Designing a minibinder for a Streptomyces malaysiensis protein

The target is an unannotated protein from Streptomyces malaysiensis, or possibly one domain of it.

Target sequence: MARAAGVSIRSLQDGFKRYVGMSPTEYLRDVRLNRVREDLLSERALSTSIADIAFSWGFTHLGRFAKTYHDRFGELPSETLRR

Starting binder: SQEEVYKEILELTEELKEAVKNRDKKAVEELVKKILEAIKDVSDIIAYFLLLQDAQAVKDLDVSKEEDKEKALILARSMIKEIKYSIRKIRASQ

Modelled complex:
Amino acid sequence: MARAAGVSIRSLQDGFKRYVGMSPTEYLRDVRLNRVREDLLSERALSTSIADIAFSWGFTHLGRFAKTYHDRFGELPSETLRR
Amino acid sequence: SQEEVYKEILELTEELKEAVKNRDKKAVEELVKKILEAIKDVSDIIAYFLLLQDAQAVKDLDVSKEEDKEKALILARSMIKEIKYSIRKIRASQ
């Protein structure tokens, strides 16, 4: 995208923050959280630990992950898995 | 094609994962440079930034240190998962 469009990285970051209302870092974290949730809701989650799913989407600190997940979705990862 | 771009990054990232396991600092440095260059051809802006974020984080680690080696493995595996997700999404749209 950046190379193909000829747009500077800074210009993309500024436009992103303006349209999305959050930083790229915060938005990427939300994307990763949704990817974890998708996996937790899938049939494969029954054979995989919550920690492994979180690690597979790039969360390197499980305590921070669990709190962030709960703040975002209103439930713990284990509660999503039971659904 | 974007699938071919992702496959190139995937091959490099699998090599990166092995270099990290072997604590091969020179190989890690070289592979991260190649990955950062290949990421520039990713057209999906979300996939681009996810991969960039992880590759840059690996660049900052010293795999001779156990804690950094473990983080680098997590990051390399996460990149692989994002690439496979992106390929799956492309195939589902065809």

All structures and changes in binding here come from prediction, not measurement.

Step 1. Problem: What do D41G + Q56E + Y85R do to the starting binder? Solution: The modelled interaction holds about level, and the start remains the working design. On binder helix 4, Y85 rests against target R35 and W57. Arginine keeps both contacts but brings a positive charge close to R35. Binder positions 41 and 56 make no lasting contact before or after.

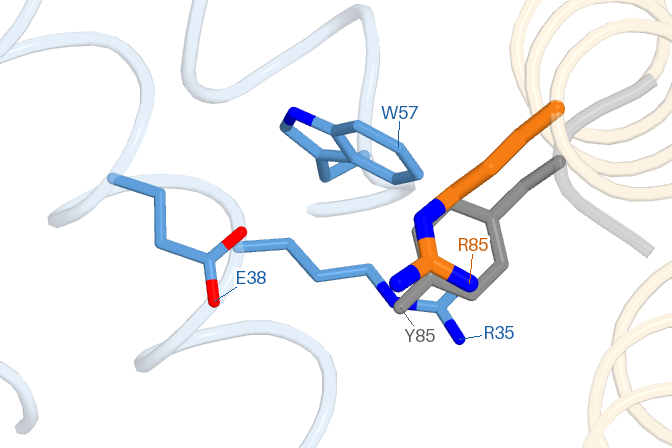
Y85R beside target R35, E38 and W57, with the old side chain gray, the new one orange and target residues blue. The close-ups each come from a single predicted structure, whose polar contacts are dashed; only those that persist from model to model count as bonds in the text.

Step 2. Problem: What about just Q56E + Y85R? Solution: The modelled interaction gets weaker, so the pair is dropped. The new arginine again sits near target R35, making repulsion a plausible cost. Comparison with step 1 suggests that D41G offsets the loss, though no direct contact explains how.

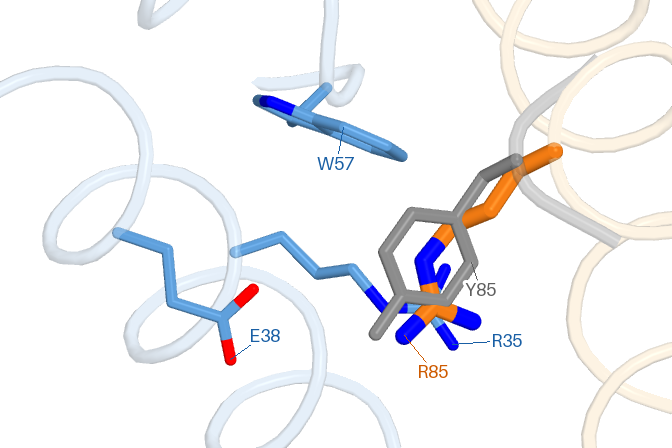
Y85R with target R35, E38 and W57.

Step 3. Problem: How does V42A + Y85I fare? Solution: A far weaker modelled interaction rules it out. Isoleucine touches target W57 but, unlike tyrosine, misses R35. Binder I46 also loses target V31, and binder L50 its backbone hydrogen bond to target R32. New backbone hydrogen bonds to the target's first residues, including one from the binder's loop residue A42, apparently cannot compensate.

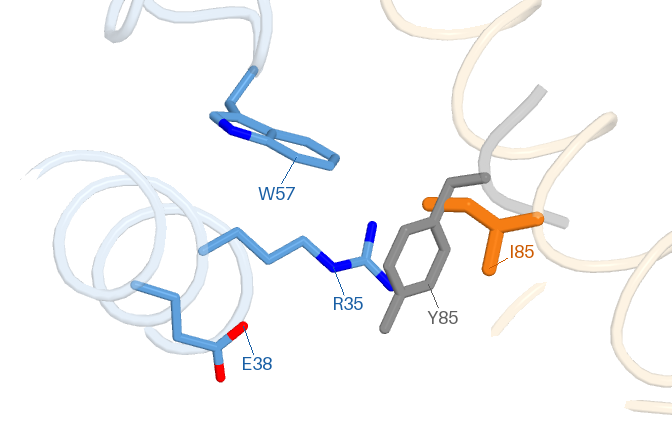
Y85I near target R35, E38 and W57.

Step 4. Problem: What follows from L36M + D41G + I46T? Solution: The modelled interaction gets stronger, and this becomes the working design. On binder helix 3, threonine keeps isoleucine's contacts with target Y27 and V31, while its hydroxyl allows a hydrogen bond to Y27. That bond may help, but the two helix 2 swaps could also contribute despite having no steady target contact.

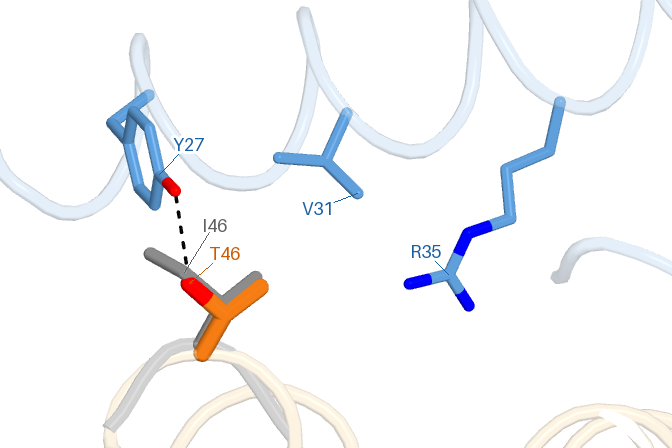
I46T with target Y27, V31 and R35.

Step 5. Problem: What happens with D54L + K71D + E82Y? Solution: The modelled interaction becomes much weaker, and the swaps are discarded. In the working design, D54 and E82 form salt bridges with target R32 and R35, respectively, while binder K71 lies against target T60. The variant cannot be placed reliably, but removing both acidic partners of the arginines is a likely cause.

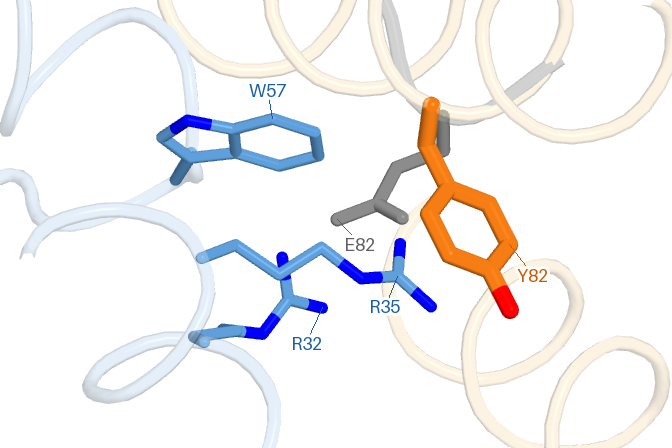
E82Y overlaid on the working design's pose, beside target R32, R35 and W57.

Step 6. Problem: How does the binder respond to E82P + Y85M? Solution: Its modelled interaction is far weaker, so neither swap stays. These positions normally supply a salt bridge to target R35 and a ring against target R35 and W57. No dependable arrangement emerges. Proline removes the charge and may also distort helix 4, since it cannot donate a backbone hydrogen bond.

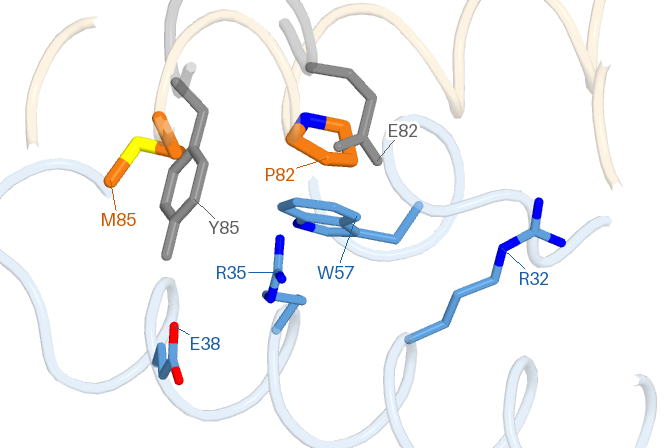
E82P + Y85M with target R32, R35, E38 and W57.

Step 7. Problem: What is the effect of L50W + D54N + Y85H? Solution: The modelled interaction weakens sharply, and the working design stands. Binder L50 nestles against target L28 and R32, where tryptophan may be too bulky. Asparagine removes the charge facing R32, and histidine offers target W57 a smaller ring. These explanations are tentative because the variant's placement is uncertain.

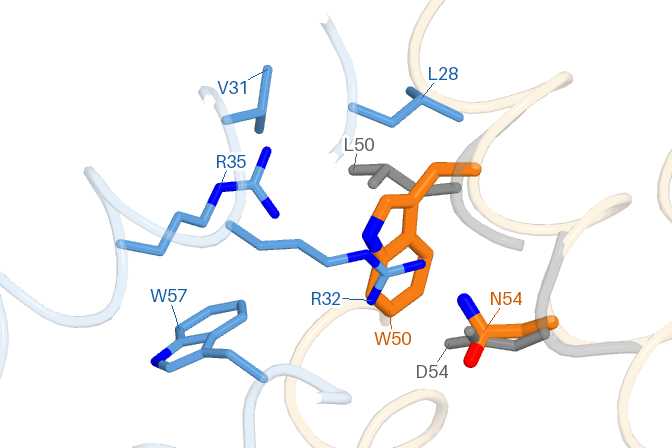
L50W + D54N overlaid on the working design's pose, with target L28, V31, R32, R35 and W57.

Step 8. Problem: Where does Q53F + I74L + L75M lead? Solution: To a much weaker modelled interaction, and it is set aside. Binder Q53 touches target L28 and hydrogen-bonds to R32, a bond phenylalanine's side chain cannot reproduce. Binder I74 meets target F55 and T60, while binder L75 only grazes that threonine. With no trustworthy pose, lost polarity and altered shape both remain possible causes.

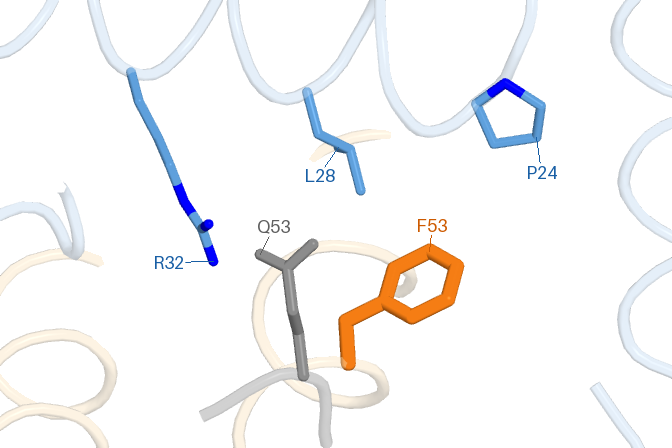
Q53F near target P24, L28 and R32.

Step 9. Problem: What do I74V + E82K + Y85F change? Solution: They leave the modelled interaction far weaker and are not kept. Valine shortens the side chain facing target F55 and T60, and phenylalanine lacks tyrosine's hydroxyl. Lysine reverses the charge that pairs with target R35, making it the likeliest culprit, although the complex is too uncertain to confirm this.

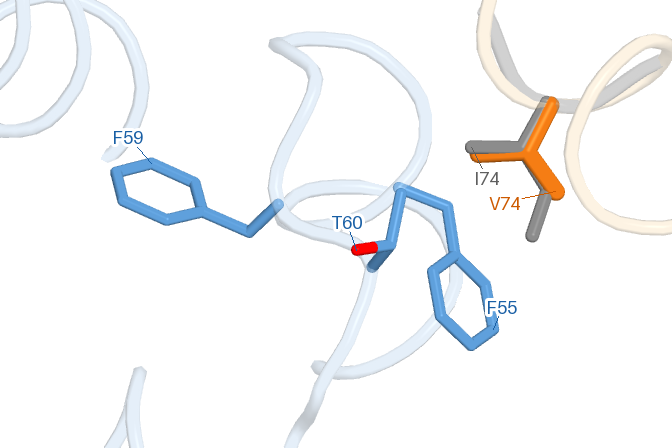
I74V overlaid on the working design's pose, beside target F55, F59 and T60.

Step 10. Problem: How does L50I + Y85R compare with the working design? Solution: The modelled interaction is much weaker, and the pair is rejected. Isoleucine branches closer to the backbone than leucine and may fit target L28 and R32 less well. Arginine could again repel target R35, but the new contacts cannot be read reliably.

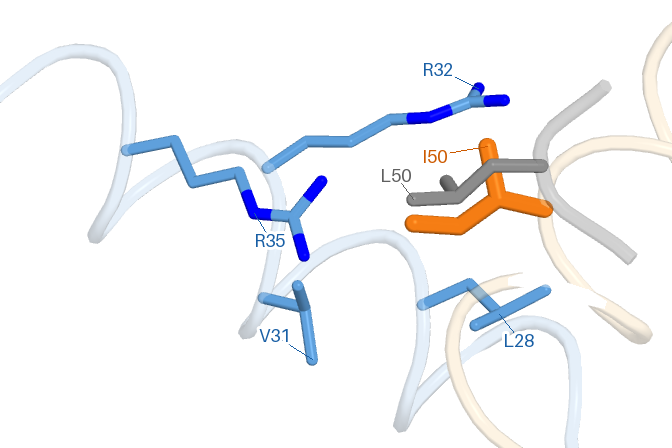
L50I with target L28, V31, R32 and R35.

Step 11. Problem: What comes of F49W + D54R + K81I? Solution: The modelled interaction weakens greatly, so nothing carries forward. Tryptophan adds bulk beside target L28, arginine puts a like charge opposite target R32, and isoleucine cannot make lysine's salt bridge to target D39 or hydrogen bond to S56. No convincing pose is found, plausibly because two charge pairs disappear together.

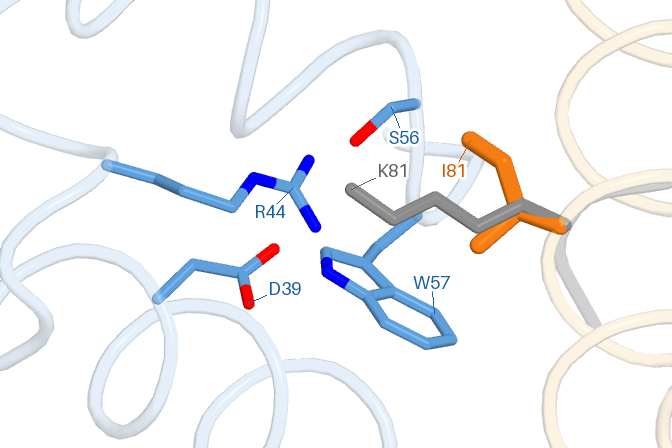
K81I overlaid on the working design's pose, with target D39, R44, S56 and W57.

Step 12. Problem: What does T46V + K81A do? Solution: It gives a far weaker modelled interaction and is dropped. Valine preserves the packing against target Y27 and V31 but loses the hydrogen bond. Alanine retains target W57 while giving up D39 and S56. Binder S78 also switches its hydrogen bond from the backbone of target G58 to R32. Together, these changes suggest that packing alone cannot replace the polar links.

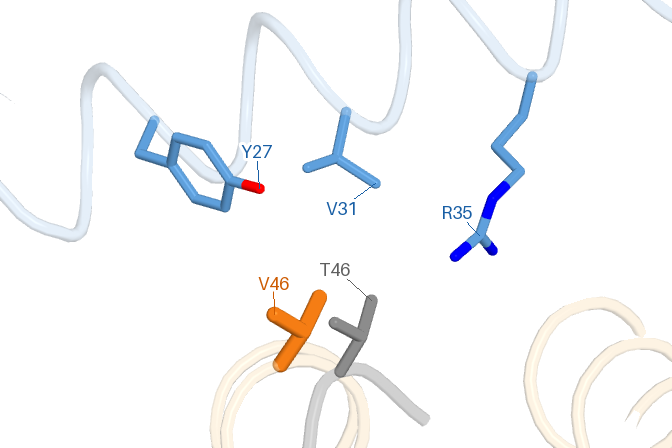
T46V beside target Y27, V31 and R35.

Step 13. Problem: How does Q53G + D54N + E82N turn out? Solution: The modelled interaction gets much weaker, leaving the working design unchanged. Glycine loses glutamine's contacts with target L28 and R32, and the binder shifts. The asparagines hydrogen-bond to target R32 and R35, but neutral amides appear to be poor substitutes for the salt-bridging acids.

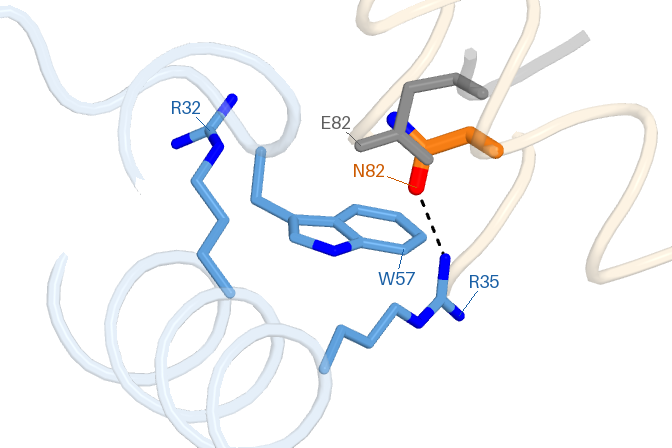
E82N with target R32, R35 and W57.

Step 14. Problem: What if the binder takes T46E + Q53E + K81D? Solution: A much weaker modelled interaction results, and the swaps are abandoned. The new acids form salt bridges with target R35, R32 and R44, respectively, so the contacts do not readily explain the loss. Binder position 81 does lose target D39 and W57, which may matter more than the added charge pairs.

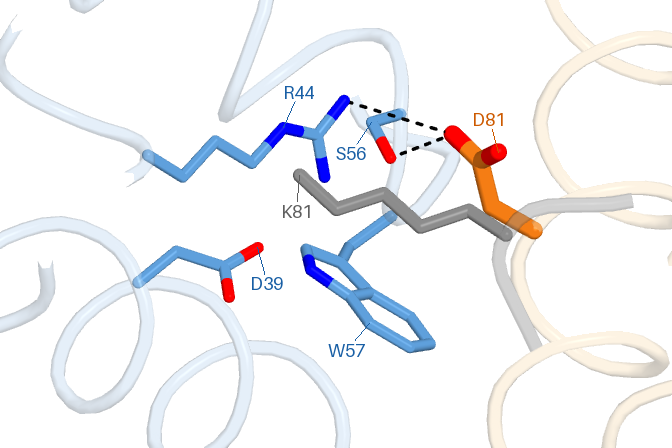
K81D near target D39, R44, S56 and W57.

Step 15. Problem: What is the result of F49L + Q56E? Solution: The modelled interaction grows stronger, and both helix 3 swaps join the working design. Where phenylalanine touches only target L28, leucine reaches L12, F16 and L28, suggesting a better fit to this hydrophobic patch. Binder E56 now brushes target S8 and I9, and binder L50 gains target V31. Neither swap is tested alone, so the credit belongs to the pair.

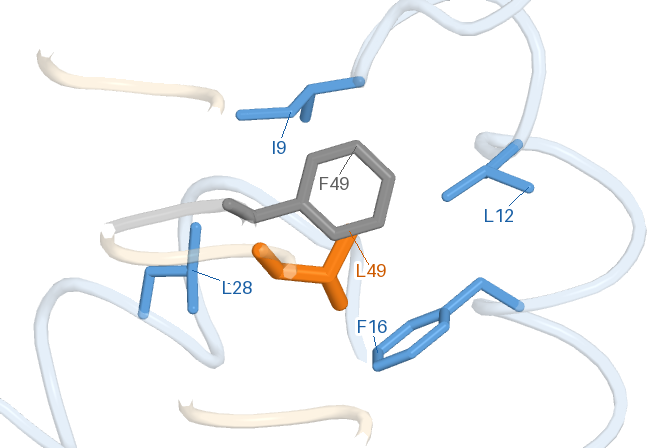
F49L with target I9, L12, F16 and L28.

Step 16. Problem: What difference does Y48M + E70N make? Solution: The modelled interaction is essentially unchanged, and the working design stays. Methionine gives up tyrosine's contact with target V7, while binder position 70 has no steady partner either way. Binder L49 and L50 also lose target F16 and V31, respectively, yet these losses carry no evident cost.

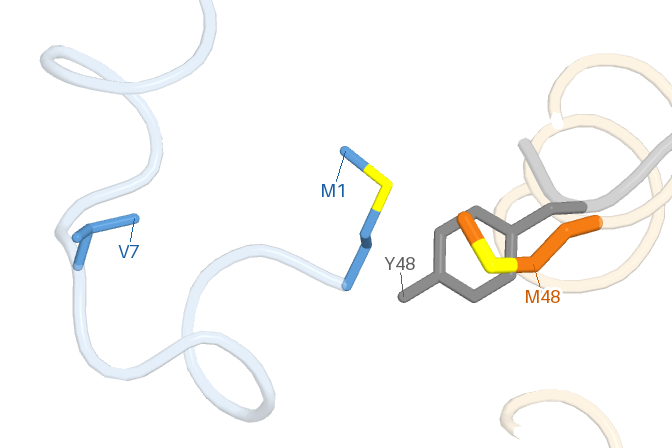
Y48M beside target M1 and V7.

The best design overall comes from step 15 and carries L36M + D41G + I46T + F49L + Q56E. Its interface is confidently predicted, and its modelled interaction is stronger than the starting binder's.

Final binder: SQEEVYKEILELTEELKEAVKNRDKKAVEELVKKIMEAIKGVSDITAYLLLLQDAEAVKDLDVSKEEDKEKALILARSMIKEIKYSIRKIRASQ

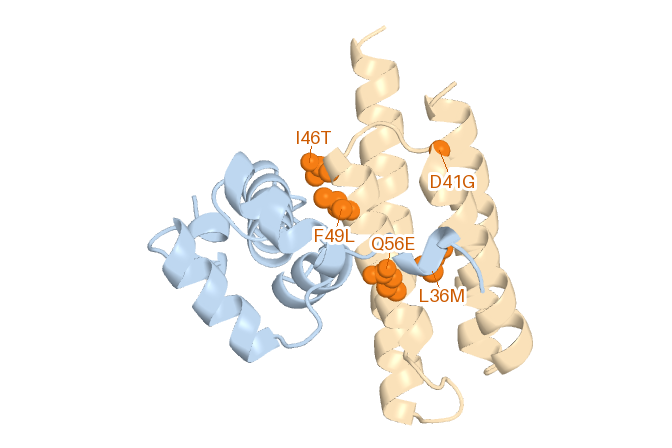
The whole final complex, with the target pale blue, the binder pale orange and side chains that differ from the start as orange spheres.

What does this target want from a binder? The predictions favor hydrophobic packing combined with well-placed polar groups, though the grouped swaps leave individual contributions uncertain. On binder helix 3, they favor a small hydroxyl-bearing residue at 46 for target Y27, and leucines at 49 and 50 for the surface formed by target L12, F16, L28 and V31. Glutamine at binder position 53 and an acid at 54 hold target R32.

On binder helix 4, they favor isoleucine at 74 against target F55 and T60, serine at 78 for the backbone of target G58, and lysine at 81 for target D39, S56 and W57. An acid at 82 pairs with target R35, and tyrosine at 85 covers target R35 and W57.

The predictions argue against neutralizing or reversing the binder's charges at 54, 81 and 82, crowding 49 or 50 with tryptophan, placing proline in helix 4, or setting a positive charge beside target R35.